# Editing a minibinder against a coral F5/8 type C domain-containing protein

An aspartate juts from an acidic loop on the target, an F5/8 type C domain-containing protein from stony corals (Scleractinia). The site also takes in a helix rich in aromatic residues, several strands and a lysine-bearing loop. The binder is a 70-residue design with three helices.

Target sequence: MSEFDSELYFRVAFFAFLIPLGSADCVDLDLGIENERISDRNITASSVQNASTPAKNGRLNYTSGSSWCARPSDTNPYVQIDLQTLYIICAVSIQGNSQADHWVKNYTLQFSNNGTTWMVYRENGQIKTFEGNSDRASEVKHVLYESVEAHYLRILPSAYHGAVCMRIEVFGVKRKPGYYFINYL

Starting binder: MTREDRKNLTLEEREKRRKIFDKTTDEFEARYLRIMALFKSGAISQEQFVEQMKALRKDMLEFLEMMRAM

A model of the two together, with the target as the first chain:
């Protein structure tokens, strides 16, 4: 077989995983914040307003108490999720506080593979600021159009109504050896 | 099923889709890694390698179509 034919065969086989896994289905595959597949100890925060607003309450559709809320004096609020292994992140959903008119209006994302070195999520070379909520209960969902691999994820509020409070879900798939994703609509 | 239709999925439906996706893609990964190992060791020819990878890709595409129809 010629060197040309060998290279072509390698290219075809090498890209077998890239196309099927970079699909719209990734944006609908939750990582399990809502259903507690991600345990409480893996949801942490920069601060909490009080004992009734812990980071673990920051789960989408949680209504048994208040959401996570940051302390008012926190100038760099965030919730952090330990995903326990490397994931490709496809979408994020956010809700306000179920018990008060408090919500995040805008937020940014940061990602880390080791928990100490953080990268800011960008689209077209610019920091992406997502629109968040405008009420207590509505879920606002955003798709990430740039490739993101993360072991740790931070959601960082940048504007809010009332107080920094939120409930979240994250969507994605495990990062597996030998393949890459392309996110399409 | 459209993206909008999937936004209305119940928690139970989301969990079912997650389980099916994770199990099936783990099986695809195992097939991928086995094919790679067989080729690197010389146990299969270059033609067999390409044939087996094309079959894997076909199964992956069919699976994604099935997931979209769920």
């Amino acid at each position: 077989m010629s060197e040309f034919d060998s290279e072509l065969y390698f290219r075809v086989a090498f890209f077998a995983f890239l196309i099927p896994l970079g699909s719209a289905d990734c944006v609908d595959l939750d990582l399990g914040i809502e259903n507690e597949r991600i345990s409480d100890r893996n949801i942490t925060a920069s601060s909490v307003q009080n004992a009734s607003t812990p980071a673990k309450n920051g789960r989408l559709n949680y209504t048994s108490g208040s959401s996570w809320c940051a302390r008012p004096s926190d100038t760099n609020p965030y919730v952090q999720i330990d995903l326990q292994t490397l994931y490709i992140i496809c979408a994020v959903s956010i809700q306000g506080n179920s018990q008060a008119d408090h919500w995040v209006k805008n937020y940014t994302l940061q990602f880390s593979n080791n928990g100490t070195t953080w990268m800011v999520y960008r689209e077209n070379g610019q920091i992406k600021t997502f629109e968040g909520n405008s009420d207590r209960a509505s879920e606002v969902k955003h798709v990430l159009y740039e490739s993101v691999e993360a072991h740790y994820l931070r959601i960082l509020p940048s504007a809010y109504h009332g107080a920094v409070c939120m409930r979240i879900e994250v969507f994605g798939v495990k990062r597996k050896p030998g393949y890459y994703f392309i996110n399409y609509l | 099923m459209t993206r909008e239709d999937r936004k209305n999925l119940t928690l139970e439906e989301r969990e079912k889709r997650r389980k099916i996706f994770d199990k099936t893609t783990d099986e695809f990964e195992a097939r991928y890694l086995r094919i790679m190992a067989l080729f690197k060791s010389g146990a299969i020819s270059q033609e067999q390698f390409v044939e087996q990878m094309k079959a894997l890709r076909k199964d992956m595409l069919e699976f994604l179509e099935m997931m979209r129809a769920m």

Every structure and outcome here is computed, with no experimental confirmation. Each step edits the running best and is compared with it. The aspartate is target D28.

## Helix 1 and the target strands

Step 1. Introduced together into the starting binder, K7L and K54S greatly improve predicted binding. The start has no reliable placement on the target. Now binder L7, in helix 1, rests against target V27 and K141, while binder S54, in helix 3, only grazes target F17. Leucine plausibly suits a valine and the hydrocarbon stem of a lysine better than another positive charge does, but neither edit is tested alone. Both are carried forward.

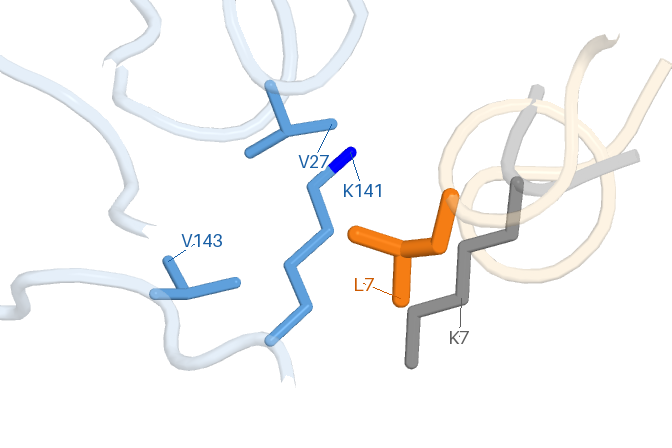
K7L beside target V27, K141 and V143, with the old side chain in gray, the new one in orange and target residues in blue. These views use one predicted model apiece and draw its polar contacts as dashes; the text goes by what most predictions agree on, which may be fewer bonds.

## Helices 1 and 2 along the target loops

Step 2. For predicted binding, R18E is severely detrimental. Binder R18, in helix 2, hydrogen-bonds to the backbone of target L29, D30 and G172 and lies against L29, despite the like charge of nearby target R37. With glutamate, the binder has no dependable pose. Glutamate cannot donate hydrogen bonds to backbone carbonyls, which probably outweighs any relief of repulsion. R18 stays.

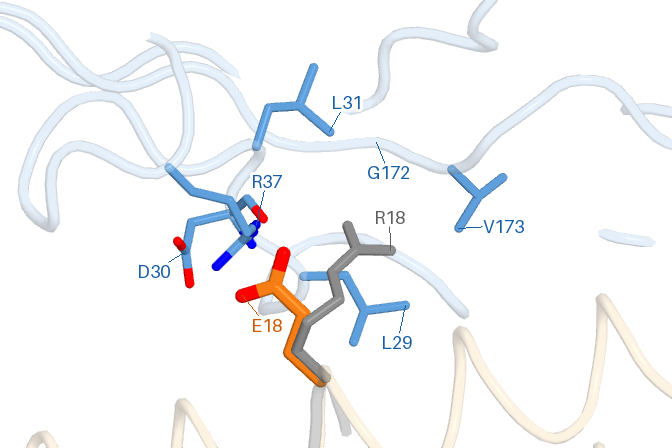
R18E laid onto the earlier pose, with target L29, D30, R37 and G172.

Step 3. With L7F and F21V, the modelled interface binds far worse. Binder L7 contacts target V27 and K141, and binder F21, in helix 2, covers target L29 and V173. The variant cannot be placed with confidence. Phenylalanine may crowd the first patch, or valine may underfill the second. Neither edit is kept.

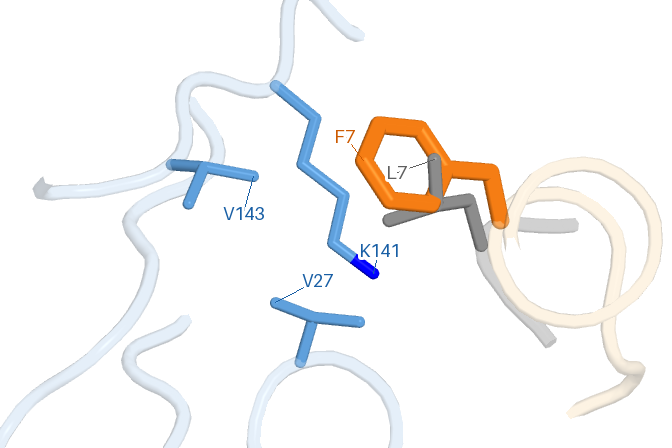
L7F beside target V27, K141 and V143.

Step 4. Variant R6K behaves in the prediction as roughly equivalent to the running best. Binder R6, in helix 1, hydrogen-bonds to the backbone of target A24 and leans on target D28. Lysine does both and also touches target V27, while binder E29 gains contact with target K176. A long, positive donor seems sufficient here, but with no clear gain R6 stays.

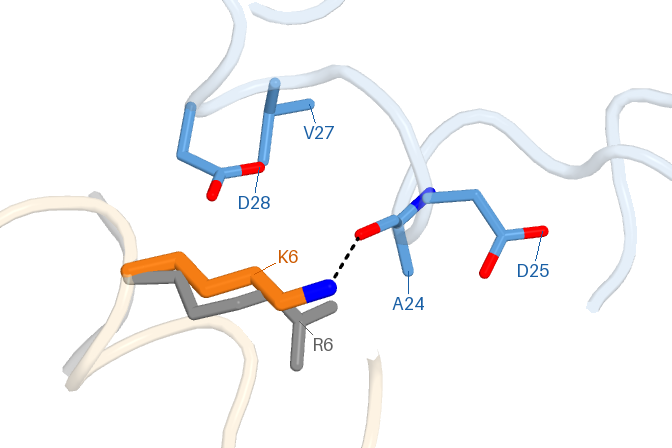
R6K with target A24, D25, V27 and D28.

Step 5. The D26G variant is expected to bind much more weakly than the running best. Binder D26, in helix 2, forms a salt bridge with target K176, and with glycine no trustworthy pose remains. The lost charge pair and glycine's tendency to destabilize helices could both contribute. The edit is dropped.

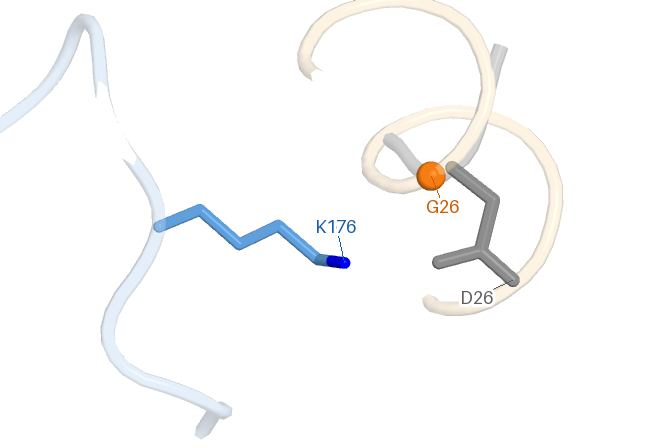
D26G laid onto the earlier pose, with target K176.

Step 6. With R17Y and D26L, the predicted grip on the target loosens sharply. In helix 2, binder R17 lies against target D28 and pairs with its charge, while binder D26 pairs with target K176. The variant has no settled placement. Both replacements are uncharged, and since step 5 suggests that losing D26 could suffice, the cost of R17Y is unknown. Both are discarded.

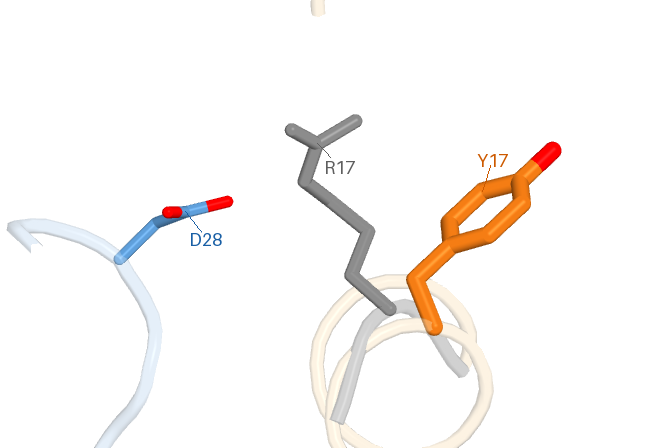
R17Y laid onto the earlier pose, with target D28.

## The binder's N-terminal segment and helix 3

Step 7. Introduced into this binder, R3L improves predicted binding. Binder R3, in helix 1, hydrogen-bonds to target Y145, whereas leucine sits against target A24. Binder L7 also gains a backbone hydrogen bond to target K141, and binder R57 gains one to the backbone of target A16. A compact nonpolar contact may seat helix 1 better than the long polar reach does. R3L joins the running best.

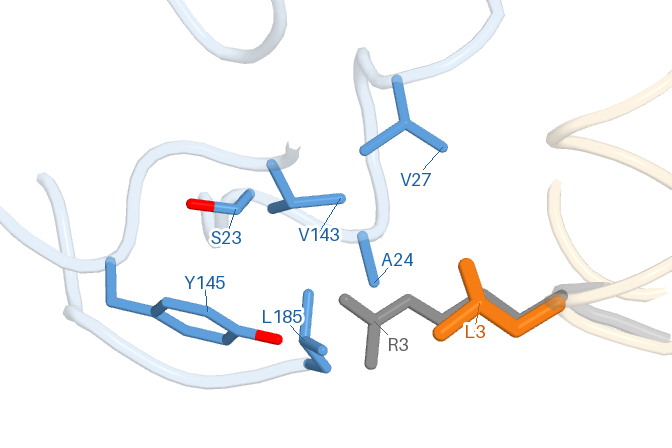
R3L among target S23, A24, V27, V143 and Y145.

Step 8. For computed binding, the pair L7D and Q46N is detrimental. Binder L7 contacts target V27 and K141, and binder Q46, in helix 3, lies against target Y9. Neither replacement holds a lasting contact, and the pose shifts. Binder L3 and N8 pick up target S23 and E139 respectively, but binder R6 loses its bond to target A24, and binder R6 and R17 stop packing against target D28. Aspartate probably suits the valine patch poorly, and asparagine may be too short. Neither is kept.

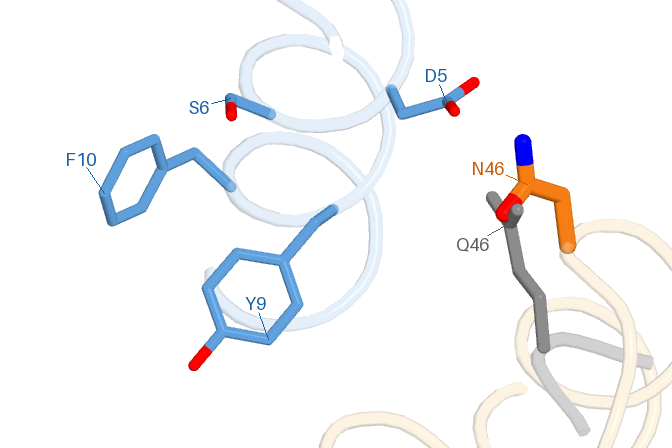
Q46N near target D5, S6, Y9 and F10.

Step 9. With L9R and Q46I, the interface is predicted to bind far worse. Binder L9, in the loop after helix 1, touches target D28, and arginine keeps that contact while adding a salt bridge. Binder I46 loses target Y9. Binder R18 gains contact with target R37, but binder L3 leaves target A24 and binder L7 loses target V27 and its hydrogen bond to K141. The new charge pair apparently cannot offset these losses, whichever edit causes them. Both are dropped.

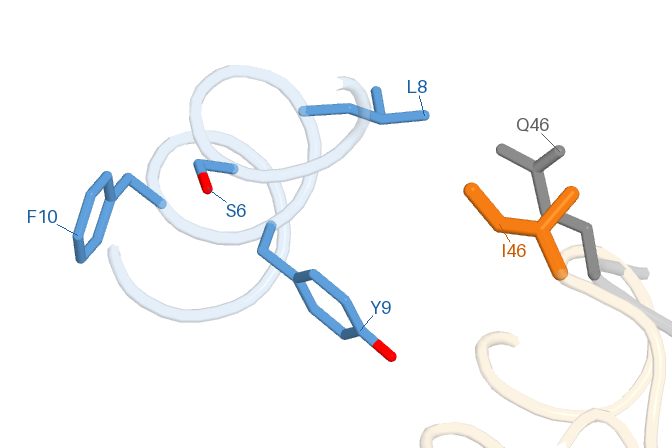
Q46I near target S6, L8, Y9 and F10.

Step 10. The variant with R6P and R68L is modelled as a badly compromised binder. In the running best, binder R6 bonds to the backbone of target A24 and forms a salt bridge with target D28, while binder R68, in helix 3, pairs with target D25. No convincing pose survives the edits. Both remove a positive charge facing an aspartate, and proline may also distort helix 1. Neither is carried forward.

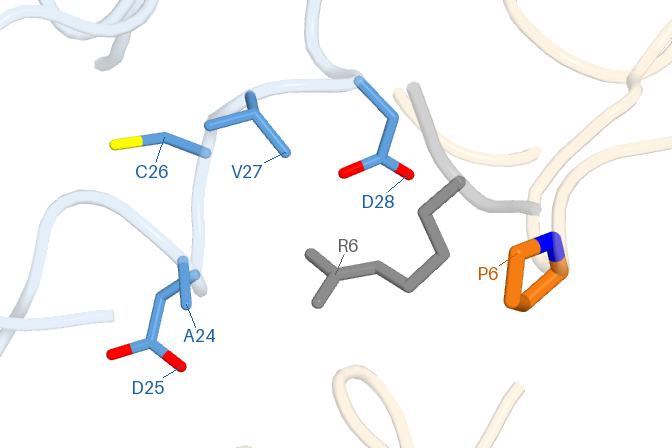
R6P laid onto the earlier pose, with target A24, D25 and D28.

Step 11. The T10P variant is expected to bind more strongly than the running best. Neither threonine nor proline at this binder loop position keeps in touch with the target. Elsewhere, binder Y32 and L56 gain target F17, and binder F49 moves from target F10 to A13. Binder V50 leaves target F17, and binder R14 stops packing against target D30. Proline may stiffen the turn into helix 2, though no direct contact explains the gain. T10P is kept.

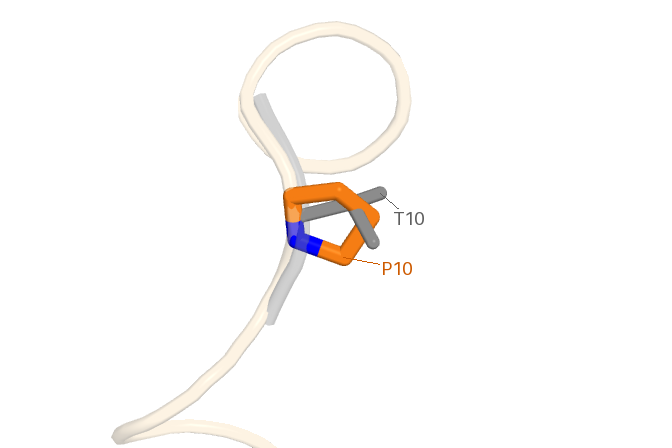
T10P, with no target residue near enough to be drawn.

## Helix 2 against the acidic loop

Step 12. With R14N, the modelled grip loosens drastically. Binder R14 lies across target D28 and F171 and forms salt bridges with target D30 and E34. The asparagine variant finds no reliable pose, presumably because a short, neutral side chain can neither span this patch nor balance its charge. R14 stays.

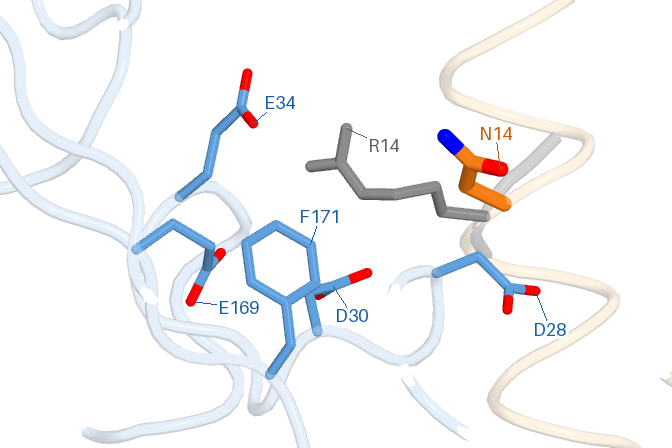
R14N laid onto the earlier pose, with target D28, D30, E34 and F171.

Step 13. Introduced into this binder, R18W severely impairs predicted binding. Arginine bonds to the backbone of target L29, D30 and G172, whereas tryptophan leaves the placement uncertain. Taken with R18E, this suggests that the site needs arginine's slim stem and spread of hydrogen-bond donors, which a bulky ring cannot supply. The edit is dropped.

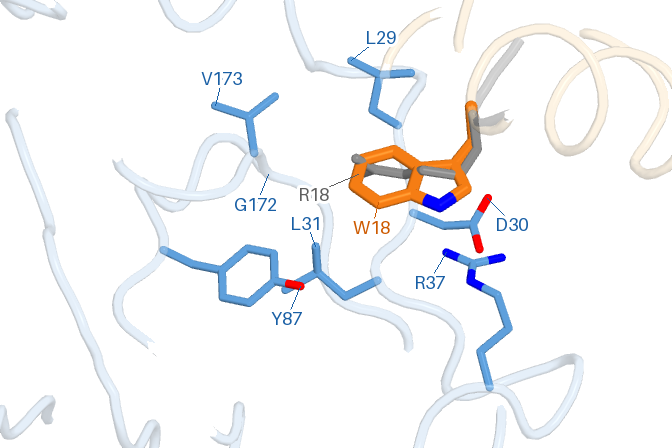
R18W laid onto the earlier pose, with target L29, D30, R37 and G172.

Step 14. For predicted binding, R14W with F21Y is highly detrimental. Binder R14 pairs with target D30 and E34, and binder F21 covers target L29 and V173. The variant has no credible pose. Losing the arginine could account for this, as in step 12, so the effect of a hydroxyl at position 21 is unresolved. Neither edit is kept.

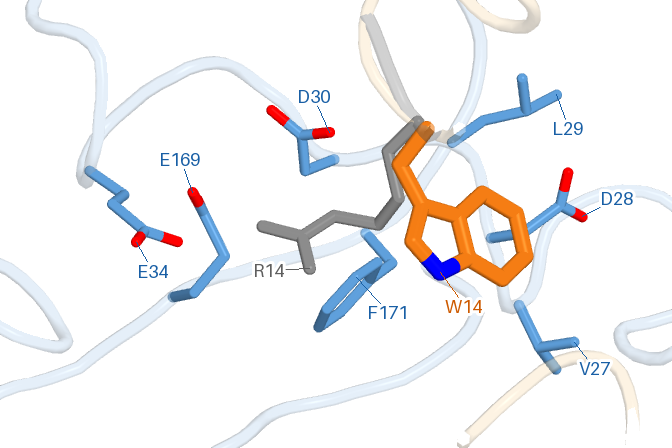
R14W laid onto the earlier pose, with target D28, D30, E34 and F171.

## Around target A24 and K176

Step 15. For the R6N variant, the computed interface binds far worse. Arginine engages target A24 and D28, while asparagine merely brushes target E139. Binder L3 also loses target A24, and binder L7 loses target V27 and its hydrogen bond to K141. Given that lysine is tolerated, length and positive charge at position 6 appear to hold helix 1 in place. R6 stays.

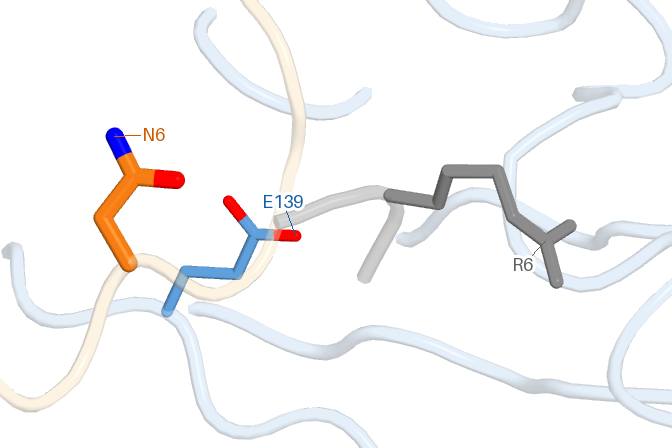
R6N with target E139, the old binder laid onto the new pose.

Step 16. The variant with R6H and F39D is predicted to be a much poorer binder. Histidine hydrogen-bonds to target D28 but lacks arginine's salt bridge there and its bond to target A24. Binder F39, in helix 2, skims target F10, and aspartate makes no lasting contact. The pose shifts and binder L61 loses target P20. A shorter, mostly neutral residue at position 6 is a plausible cause, though F39D may contribute. Both are discarded.

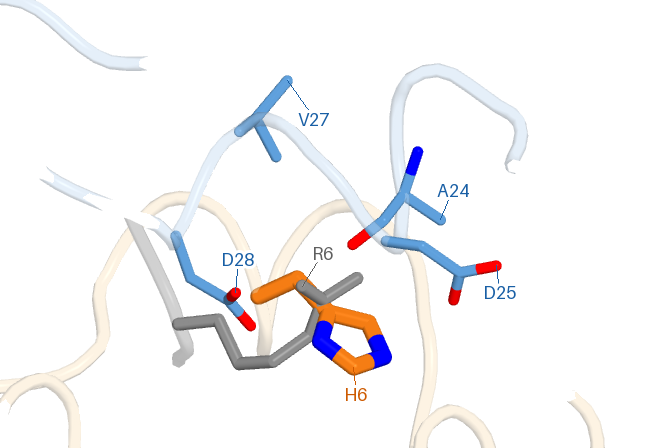
R6H with target A24, D25, V27 and D28.

Step 17. The T25L variant is expected to bind far more weakly than the running best. Binder T25, in helix 2, rests on target K176, and leucine reaches target Y179 as well. However, binder Y32 moves to target F14, and binder Y32, L56 and M60 all lose target F17. The larger side chain may lever the helices off that ring. T25 stays.

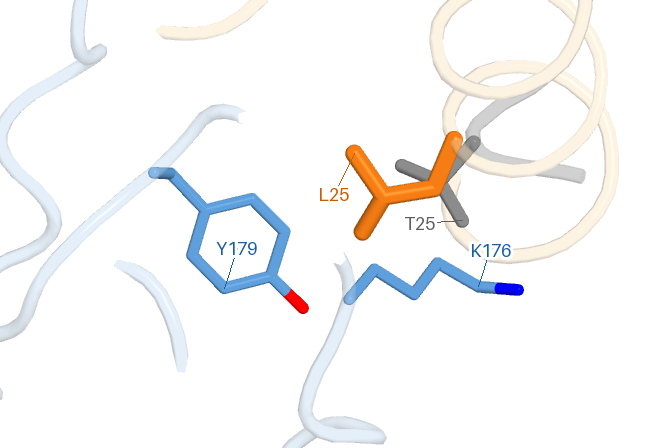
T25L beside target K176 and Y179.

## The whole interface

The best design overall comes from step 11 and carries R3L, K7L, T10P and K54S. Its predicted binding is far better than that of the start, and its interface is modelled with confidence.

Final binder: MTLEDRLNLPLEEREKRRKIFDKTTDEFEARYLRIMALFKSGAISQEQFVEQMSALRKDMLEFLEMMRAM

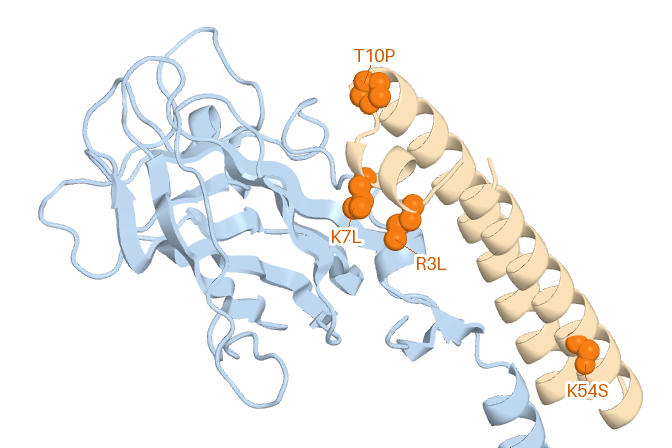
The final complex, with the target in pale blue, the binder in pale orange and side chains that differ from the start as orange spheres.

The predictions favor long, positive side chains along the target's acidic loop: arginine or lysine at binder position 6 for target A24 and D28, arginine at 14 for target D30 and E34, and arginine at 18 for the target backbone. They also favor aspartate at 26 opposite target K176, leucine at 3 and proline in the loop at 10. Binder L7, R17, F21, Q46 and R68 appear well matched to their partners, though they are tested only in paired edits. Binder Y32, M53, L56 and M60 supply a largely nonpolar cover for target F17.

The predictions disfavor short or uncharged replacements at binder positions 6 and 14, an acid or a bulky ring at 18, glycine at 26 and a larger side chain such as leucine at 25. They also argue against gaining a local contact at the cost of unseating helix 1 or uncovering target F17.